DUF7660 domain-containing protein: minibinder design notes

Target, DUF7660 domain-containing protein: MDLEQCLQQVHDEQSFLDFVQALIADRRQAQRMAQAGEADSWQNHCIEDFLDGAHAWAEATGIGATQGLVEASPWQRFAVFLYCGKIYE
Binder, starting design: SEREKIVKKIEELVEELKKFKDEKINKLFKEALEFAKKVKSSKELEKFYEELWKKAGKLKIENPKMLSIDGKIFELIEKLLKVIARNE

Folding the sequences together gives this model.
Amino acid sequence: MDLEQCLQQVHDEQSFLDFVQALIADRRQAQRMAQAGEADSWQNHCIEDFLDGAHAWAEATGIGATQGLVEASPWQRFAVFLYCGKIYE
Amino acid sequence: SEREKIVKKIEELVEELKKFKDEKINKLFKEALEFAKKVKSSKELEKFYEELWKKAGKLKIENPKMLSIDGKIFELIEKLLKVIARNE
């Protein structure tokens, strides 16, 4: 199951932790690719930029309120927050 | 001008959204782009922004890769509001 599929299935504690493991694996793979001379697929490459990206997305969207997440579980909304740390520059 | 640069960036993001083929979201942000091109007052833009926020919140984003794009459009509209207000 790829990272985005794991994200879409988050609804409780276990599925959230499964997503976090997928996100960790995704970061490690991106680092291996970057060390081999390829482009890093992550937009944010350090802890500060990761947190800044996620926080900027949260401020811009009301933690996904503009994206249909108001009725989503807190587990889903927090998982999207972390995912945006990867993709939100 | 600073306004023209912001509108151009919004246009680029709206074009990027078309690649995901979500007709409701594409229509909504196309309308936002057209409004941004012609809005004359910060008060009109602020009212439009509040309505856009509500309308966007009723739509479900199916593809997670779209999450950053619409967030950036909202950031740009907020910047546009500040630019217009500053020049009034």

Structures and outcomes alike are computed: a prediction model's reading of the interface decides each label, and no assay has been run.

1. The first design carries L59A/S68A. L59, in the loop before helix 4 of the binder, makes a backbone-to-backbone hydrogen bond with the target's G68. S68, in helix 4, rests against the target's I87 and Y88. Curator note: with L59A/S68A in place, the binder is predicted to bind the target about the same, so the working design stays as it was. A59 has no steady contact and A68 keeps only I87. The binder's E75 no longer rests against A60 and Y88, while its D70 gains a hydrogen bond to T66. These small losses and gains may roughly cancel.

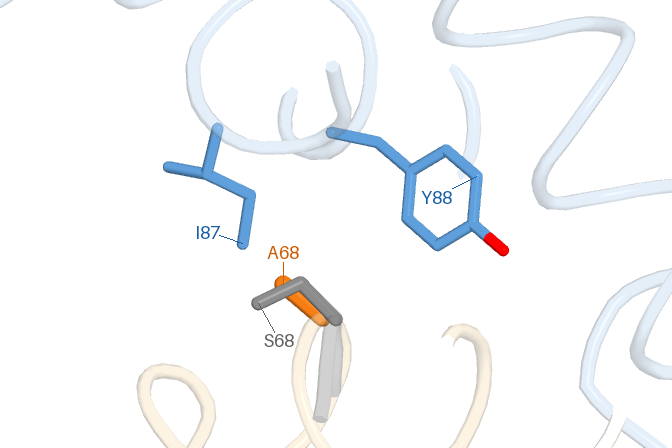
S68A in close-up, with the old side chain in gray, the new one in orange and the target's I87 and Y88 in blue. Each close-up shows one of several predicted models, with close polar atoms joined by dashes; the text goes by what most predictions agree on, which may be fewer bonds.

2. P64I/L67M changes two helix 4 residues of the working design. P64 sits against the target's E4, L7, Q8 and Y83. L67 fits against Q67, V80, Y83 and C84, and its backbone hydrogen-bonds to Q67. Here's what P64I/L67M does to this binder: it lowers predicted affinity, and the working design is kept. The model places neither new side chain with confidence, so there are no new contacts to read. Both replacements are still greasy, which suggests that shape matters here as well as polarity, but the pair doesn't show which change hurts.

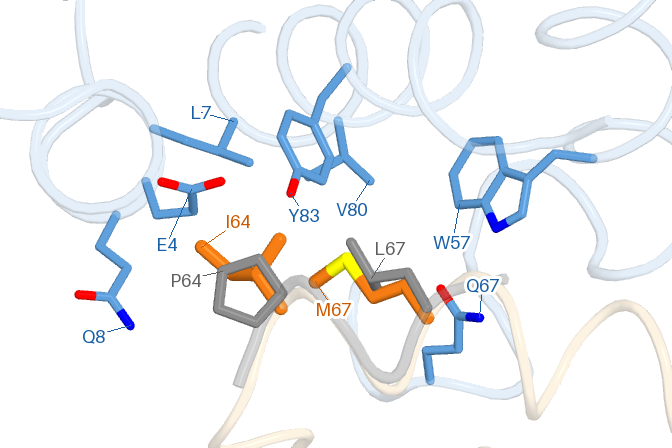
P64I and L67M in close-up, with target residues including E4, L7, Q67 and Y83.

3. F74Y/E75K falls further along helix 4. F74 touches the target's T66. E75 lies against A60 and Y88 and hydrogen-bonds to Y88. It is F74Y/E75K that is being evaluated, and the resulting binder is predicted to be looser than the working design, which carries on unchanged. Neither new residue has a trustworthy placement. E75K swaps a negative charge for a positive one, which may cost the bond to Y88, though F74Y could share the blame.

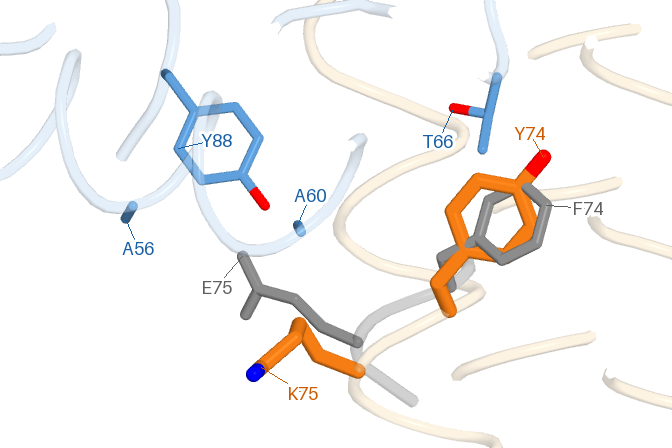
F74Y and E75K in close-up, with the target's A60, T66 and Y88.

4. E75D tests the same glutamate alone. As before, E75 rests against the target's A60 and Y88 and hydrogen-bonds to Y88. Curator note: with E75D in place, the binder plausibly binds the target worse, as far as the model can tell, and the working design stands. D75 has no reliable pose. Aspartate keeps the charge but is shorter, so a likely reason is that it reaches Y88 less well.

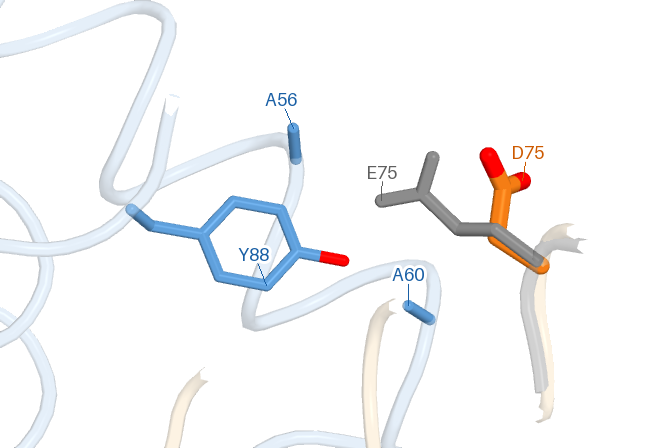
E75D in close-up, with the target's A60 and Y88.

5. K72L removes a charge from helix 4. K72 lies along the target's Y88 and E89, forms a salt bridge with E89, and hydrogen-bonds to Y88 through its backbone. Here's what K72L does to this binder: it leaves predicted affinity about unchanged, and the working design isn't replaced. L72 keeps the backbone bond and the contact with Y88 but loses E89, while the binder's D70 picks up a hydrogen bond to T66. The salt bridge seems to add little, perhaps because leucine still covers Y88.

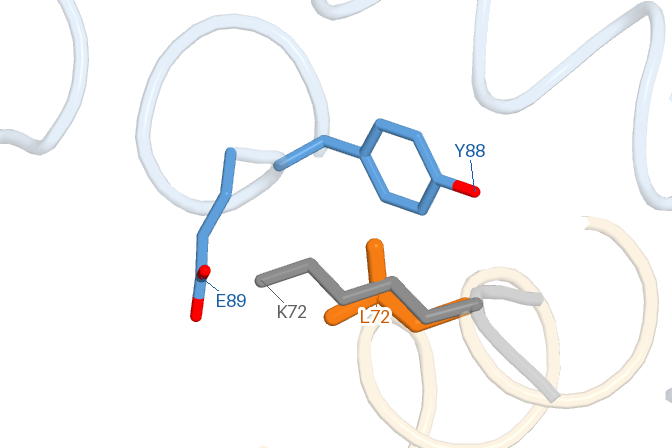
K72L in close-up, with the target's Y88 and E89.

6. K65P puts a proline beside P64 in helix 4. K65 only grazes the target's E4 and Y83. It is K65P that is being evaluated, and the resulting binder is predicted to be about as tight as the working design, which remains in use. P65 makes similarly faint contact, now with Y83 and I87. With so little touching the target before or after, there is probably little to gain or lose.

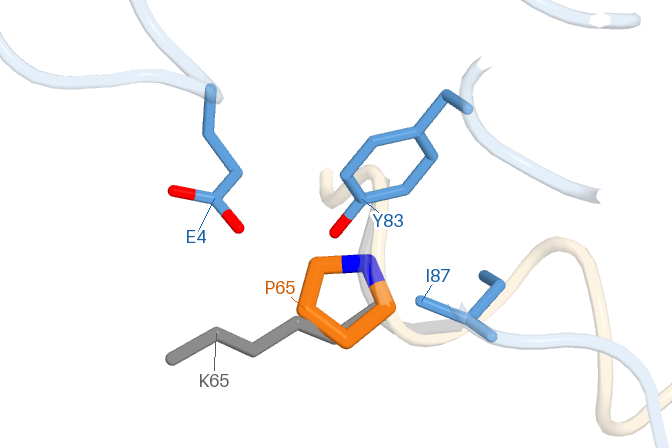
K65P in close-up, with the target's E4, Y83 and I87.

7. G57Y adds a large aromatic side chain near the end of helix 3. G57 lies close to the target's A65, T66, Q67 and G68 but makes only slight contact. Curator note: with G57Y in place, the binder is predicted to bind the target far worse, and the working design is retained. Y57 can't be placed with confidence. The likely reason is size: glycine has no side chain, and a tyrosine probably doesn't fit so near the target.

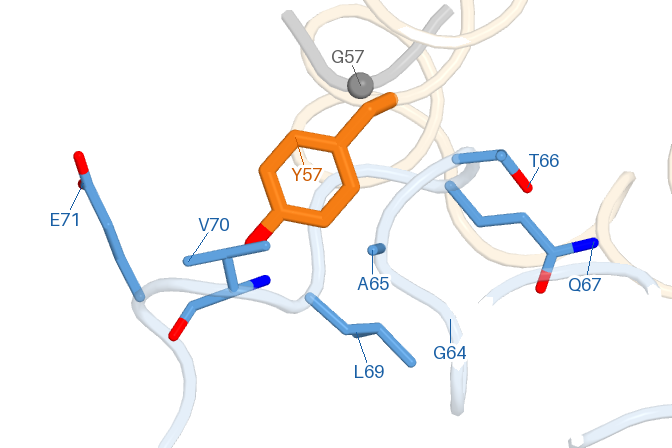
G57Y laid onto the earlier design's pose, with target residues including A65, T66 and Q67.

8. W53D/E62R changes helix 3 and the loop that follows. W53 spreads over the target's A60, T61, G62 and T66, while E62 hydrogen-bonds to Q8 through its backbone. Here's what W53D/E62R does to this binder: it lowers predicted affinity by a large margin, and the working design doesn't change. Neither D53 nor R62 has a dependable pose. Replacing a broad aromatic with a small charged residue probably gives up much of the contact at 53, but the share due to E62R is unknown.

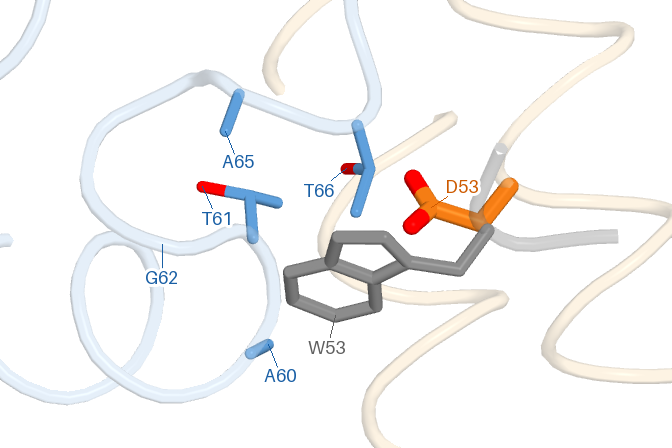
W53D in close-up, with the target's A60, T61, G62, A65 and T66.

9. K72V/E75Q returns to two helix 4 positions. K72 touches the target's Y88 and E89, with a salt bridge to E89 and a backbone hydrogen bond to Y88. E75 rests against A60 and Y88 and hydrogen-bonds to Y88. It is K72V/E75Q that is being evaluated, and the resulting binder is predicted to be looser than the working design, which is kept. Both new side chains lack a confident placement. Glutamine is about glutamate's size but uncharged, so lost charge at 75 may contribute; V72 can't be ruled out.

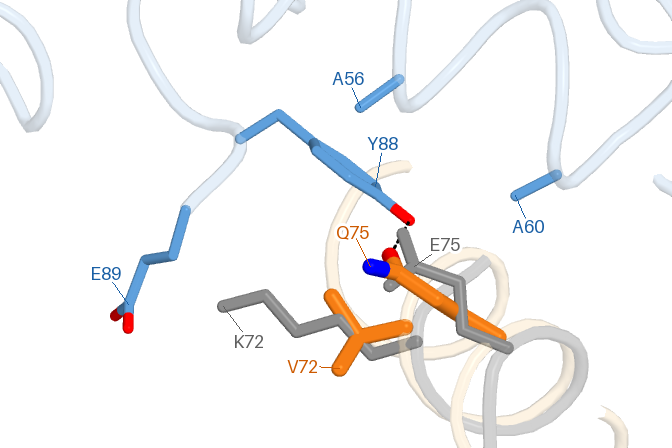
K72V and E75Q in close-up, with the target's A60, Y88 and E89.

10. W53F/S68A pairs a smaller aromatic in helix 3 with alanine in helix 4. W53 covers the target's A60, T61, G62 and T66; S68 rests against I87 and Y88. Curator note: with W53F/S68A in place, the binder plausibly binds the target better, by prediction, and it becomes the working design. F53 now touches T61, A65 and T66, and A68 keeps I87. The binder's I61 gains a backbone-to-backbone hydrogen bond with Q67, and D70 gains one to T66, while E75 stops resting against A60 and Y88. Phenylalanine may suit this patch by staying aromatic in less space, though neither mutation is tested alone.

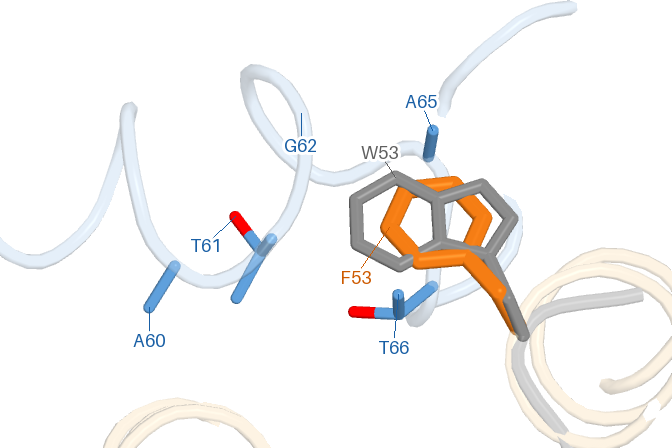
W53F in close-up, with the target's A60, T61, G62, A65 and T66.

11. I25K/F48Y is made on that new working design. I25, in helix 2, and F48, in helix 3, have no steady contact with the target. Here's what I25K/F48Y does to this binder: it raises predicted affinity, and both mutations are carried forward. K25 hydrogen-bonds to the backbone of the target's T66, whereas Y48 still touches nothing steadily. The bond between the binder's L59 and G68 disappears. The longer, polar lysine offers a plausible reason for the gain, but any part played by F48Y is unresolved.

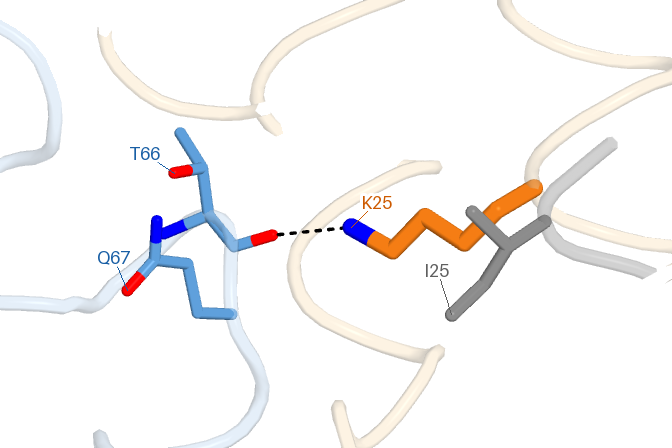
I25K in close-up, with the target's T66 and Q67.

12. L67W/D70S alters two neighbors on helix 4. L67 sits against the target's Q67, V80, Y83 and C84 and makes a backbone hydrogen bond to Q67. D70 hydrogen-bonds to T66 and Q67 and rests against Q67. It is L67W/D70S that is being evaluated, and the resulting binder is predicted to be far looser than the working design, which stays in place. Neither W67 nor S70 is placed confidently. Tryptophan may be too bulky for leucine's site, and serine lacks aspartate's charge; the two effects can't be separated.

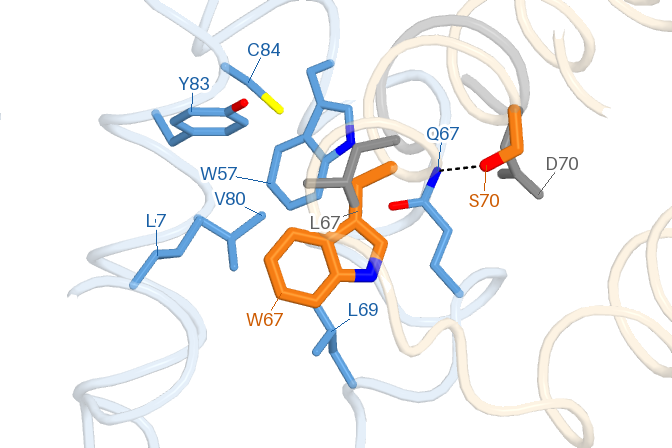
L67W and D70S in close-up, with target residues including Q67, V80, Y83 and C84.

13. A56R/L67V joins a helix 3 change to one in helix 4. A56 rests against the target's T66. L67 contacts Q67, V80, Y83 and C84 and keeps its backbone bond to Q67. Curator note: with A56R/L67V in place, the binder is predicted to bind the target much worse, so the working design holds. The model is unsure of both new side chains. Arginine is far larger than alanine and brings a charge, while valine is shorter than leucine. Either could disturb the fit, and the pair leaves the question open.

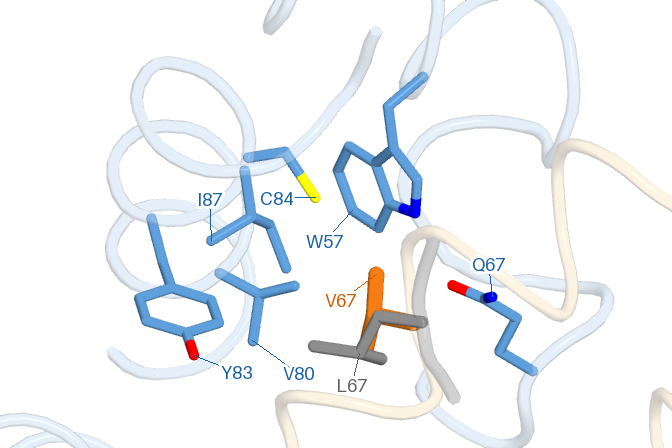
L67V in close-up, with target residues including Q67, V80, Y83 and C84.

14. F29M is a single change in helix 2, where F29 has no steady contact with the target. Here's what F29M does to this binder: it raises predicted affinity, and M29 joins the working design. M29 doesn't touch the target either. Elsewhere, the binder's L59 regains its backbone bond with G68, while D70 loses its bond to T66 and its contact with the side of Q67, keeping the hydrogen bond to Q67. These mixed shifts don't explain the gain.

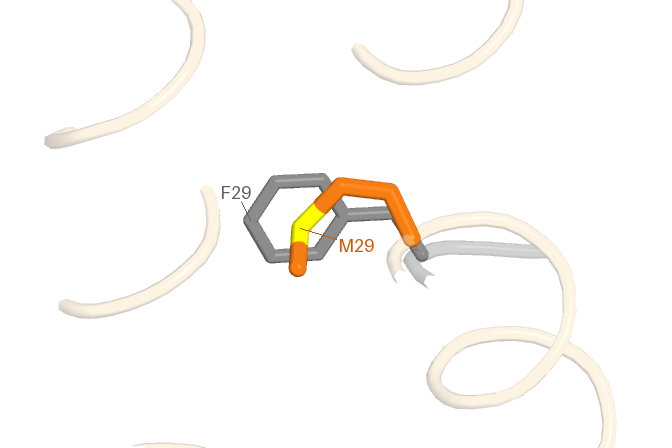
F29M in close-up, with no target residue near enough to be drawn.

15. K30E reverses a charge next door in helix 2. K30 makes no steady contact with the target. It is K30E that is being evaluated, and the resulting binder is predicted to be about as tight as the working design, which isn't replaced. E30 doesn't touch the target either, so the swap probably matters little because it happens away from the interface.

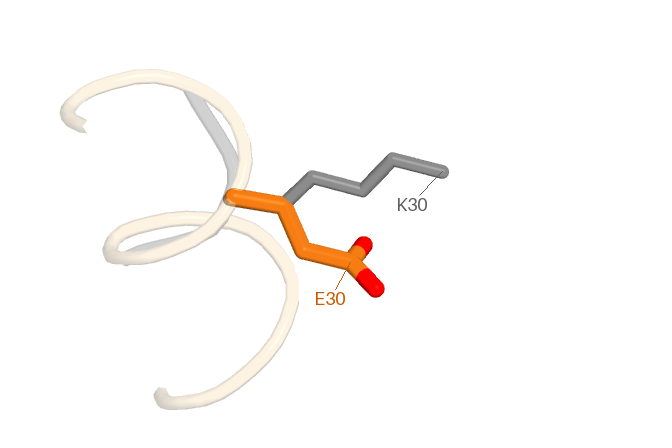
K30E in close-up, with no target residue near enough to be drawn.

16. K25L/P64Q changes helix 2 and helix 4. In the present working design K25 only brushes the target's T66, and P64 rests against E4, L7, Q8 and Y83. Curator note: with K25L/P64Q in place, the binder is predicted to bind the target far worse, and the working design is unchanged. L25 makes no steady contact; Q64 keeps E4, L7 and Y83 but loses Q8. The binder's E62 drops its backbone bond to Q8, and L67 comes away from V80 and Y83, although D70 regains T66 and its contact with Q67. The lost contacts around helix 4 may explain the drop, with the blame still shared between the two mutations.

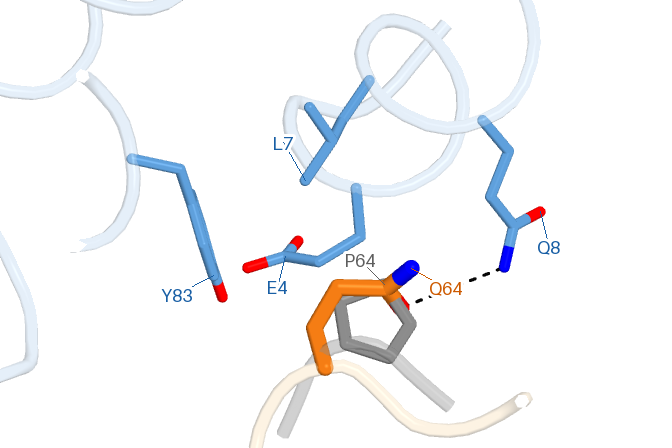
P64Q in close-up, with the target's E4, L7, Q8 and Y83.

17. A68W/D70T makes two changes in helix 4. A68 lies against the target's I87 and Y88, and D70 hydrogen-bonds to Q67. Here's what A68W/D70T does to this binder: it lowers predicted affinity sharply, and the working design stays. W68 still touches I87 and Y88, and T70 still bonds to Q67. The loop before them changes more: L59 loses its bond with G68, and E62 trades its bond to Q8 for one with Q67, while I61 moves from Q67 to G68 and L69. Tryptophan's bulk may force this shift, but D70T isn't excluded.

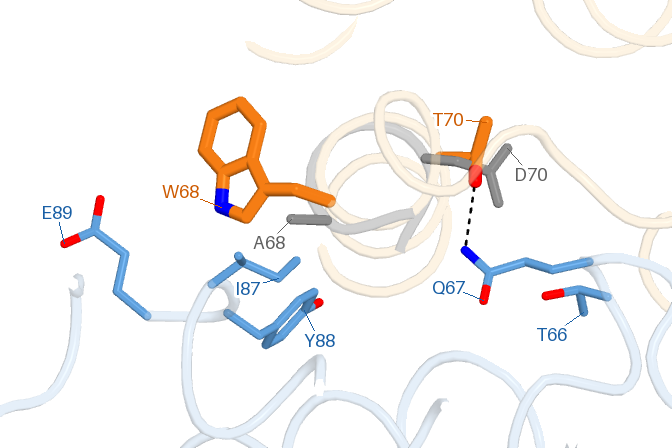
A68W and D70T in close-up, with the target's T66, Q67, I87, Y88 and E89.

The best design overall is therefore the one reached with F29M, which differs from the start by I25K/F29M/F48Y/W53F/S68A and is predicted to bind far better than the start.

Binder, final design: SEREKIVKKIEELVEELKKFKDEKKNKLMKEALEFAKKVKSSKELEKYYEELFKKAGKLKIENPKMLAIDGKIFELIEKLLKVIARNE

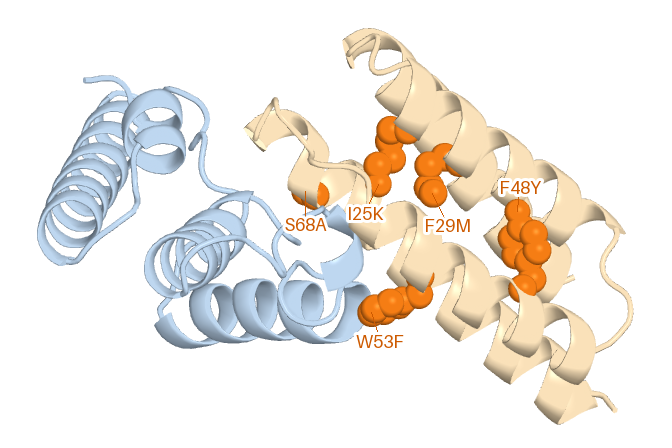
The whole final complex, with the target in pale blue, the binder in pale orange and the changed side chains as orange spheres.

What this target wants from a binder

The predictions favor a compact, mostly greasy contact surface with a few well-placed polar groups. At 53, an aromatic side chain suits the target's T61, A65 and T66; phenylalanine appears in a better pair, aspartate in a far worse one. Nearby, the predictions favor keeping 56 small and 57 as glycine. The evidence is direct for G57Y, but A56R was tried only with another mutation.

In helix 4, leucine at 67 is the safest choice against the target's Q67, V80 and Y83: methionine, tryptophan and valine all occur in losing pairs. Proline at 64 is likewise favored over isoleucine or glutamine, again from pairs only. Position 68 accepts a small alanine, while tryptophan there comes with a large predicted loss. Aspartate at 70 is worth keeping for its bond to Q67, though serine and threonine were never tested alone.

Glutamate at 75 has firmer support, since even the shorter aspartate is predicted to weaken binding. Position 72 is more forgiving, because leucine can replace lysine without a clear change. Lysine at 25 may help by reaching T66. Away from the interface, F29M is predicted to help for reasons the contacts don't show, so distant positions deserve testing too. Above all, the predictions advise against bulk where the binder sits close to the target, and against giving up aromatic or greasy contact for charge.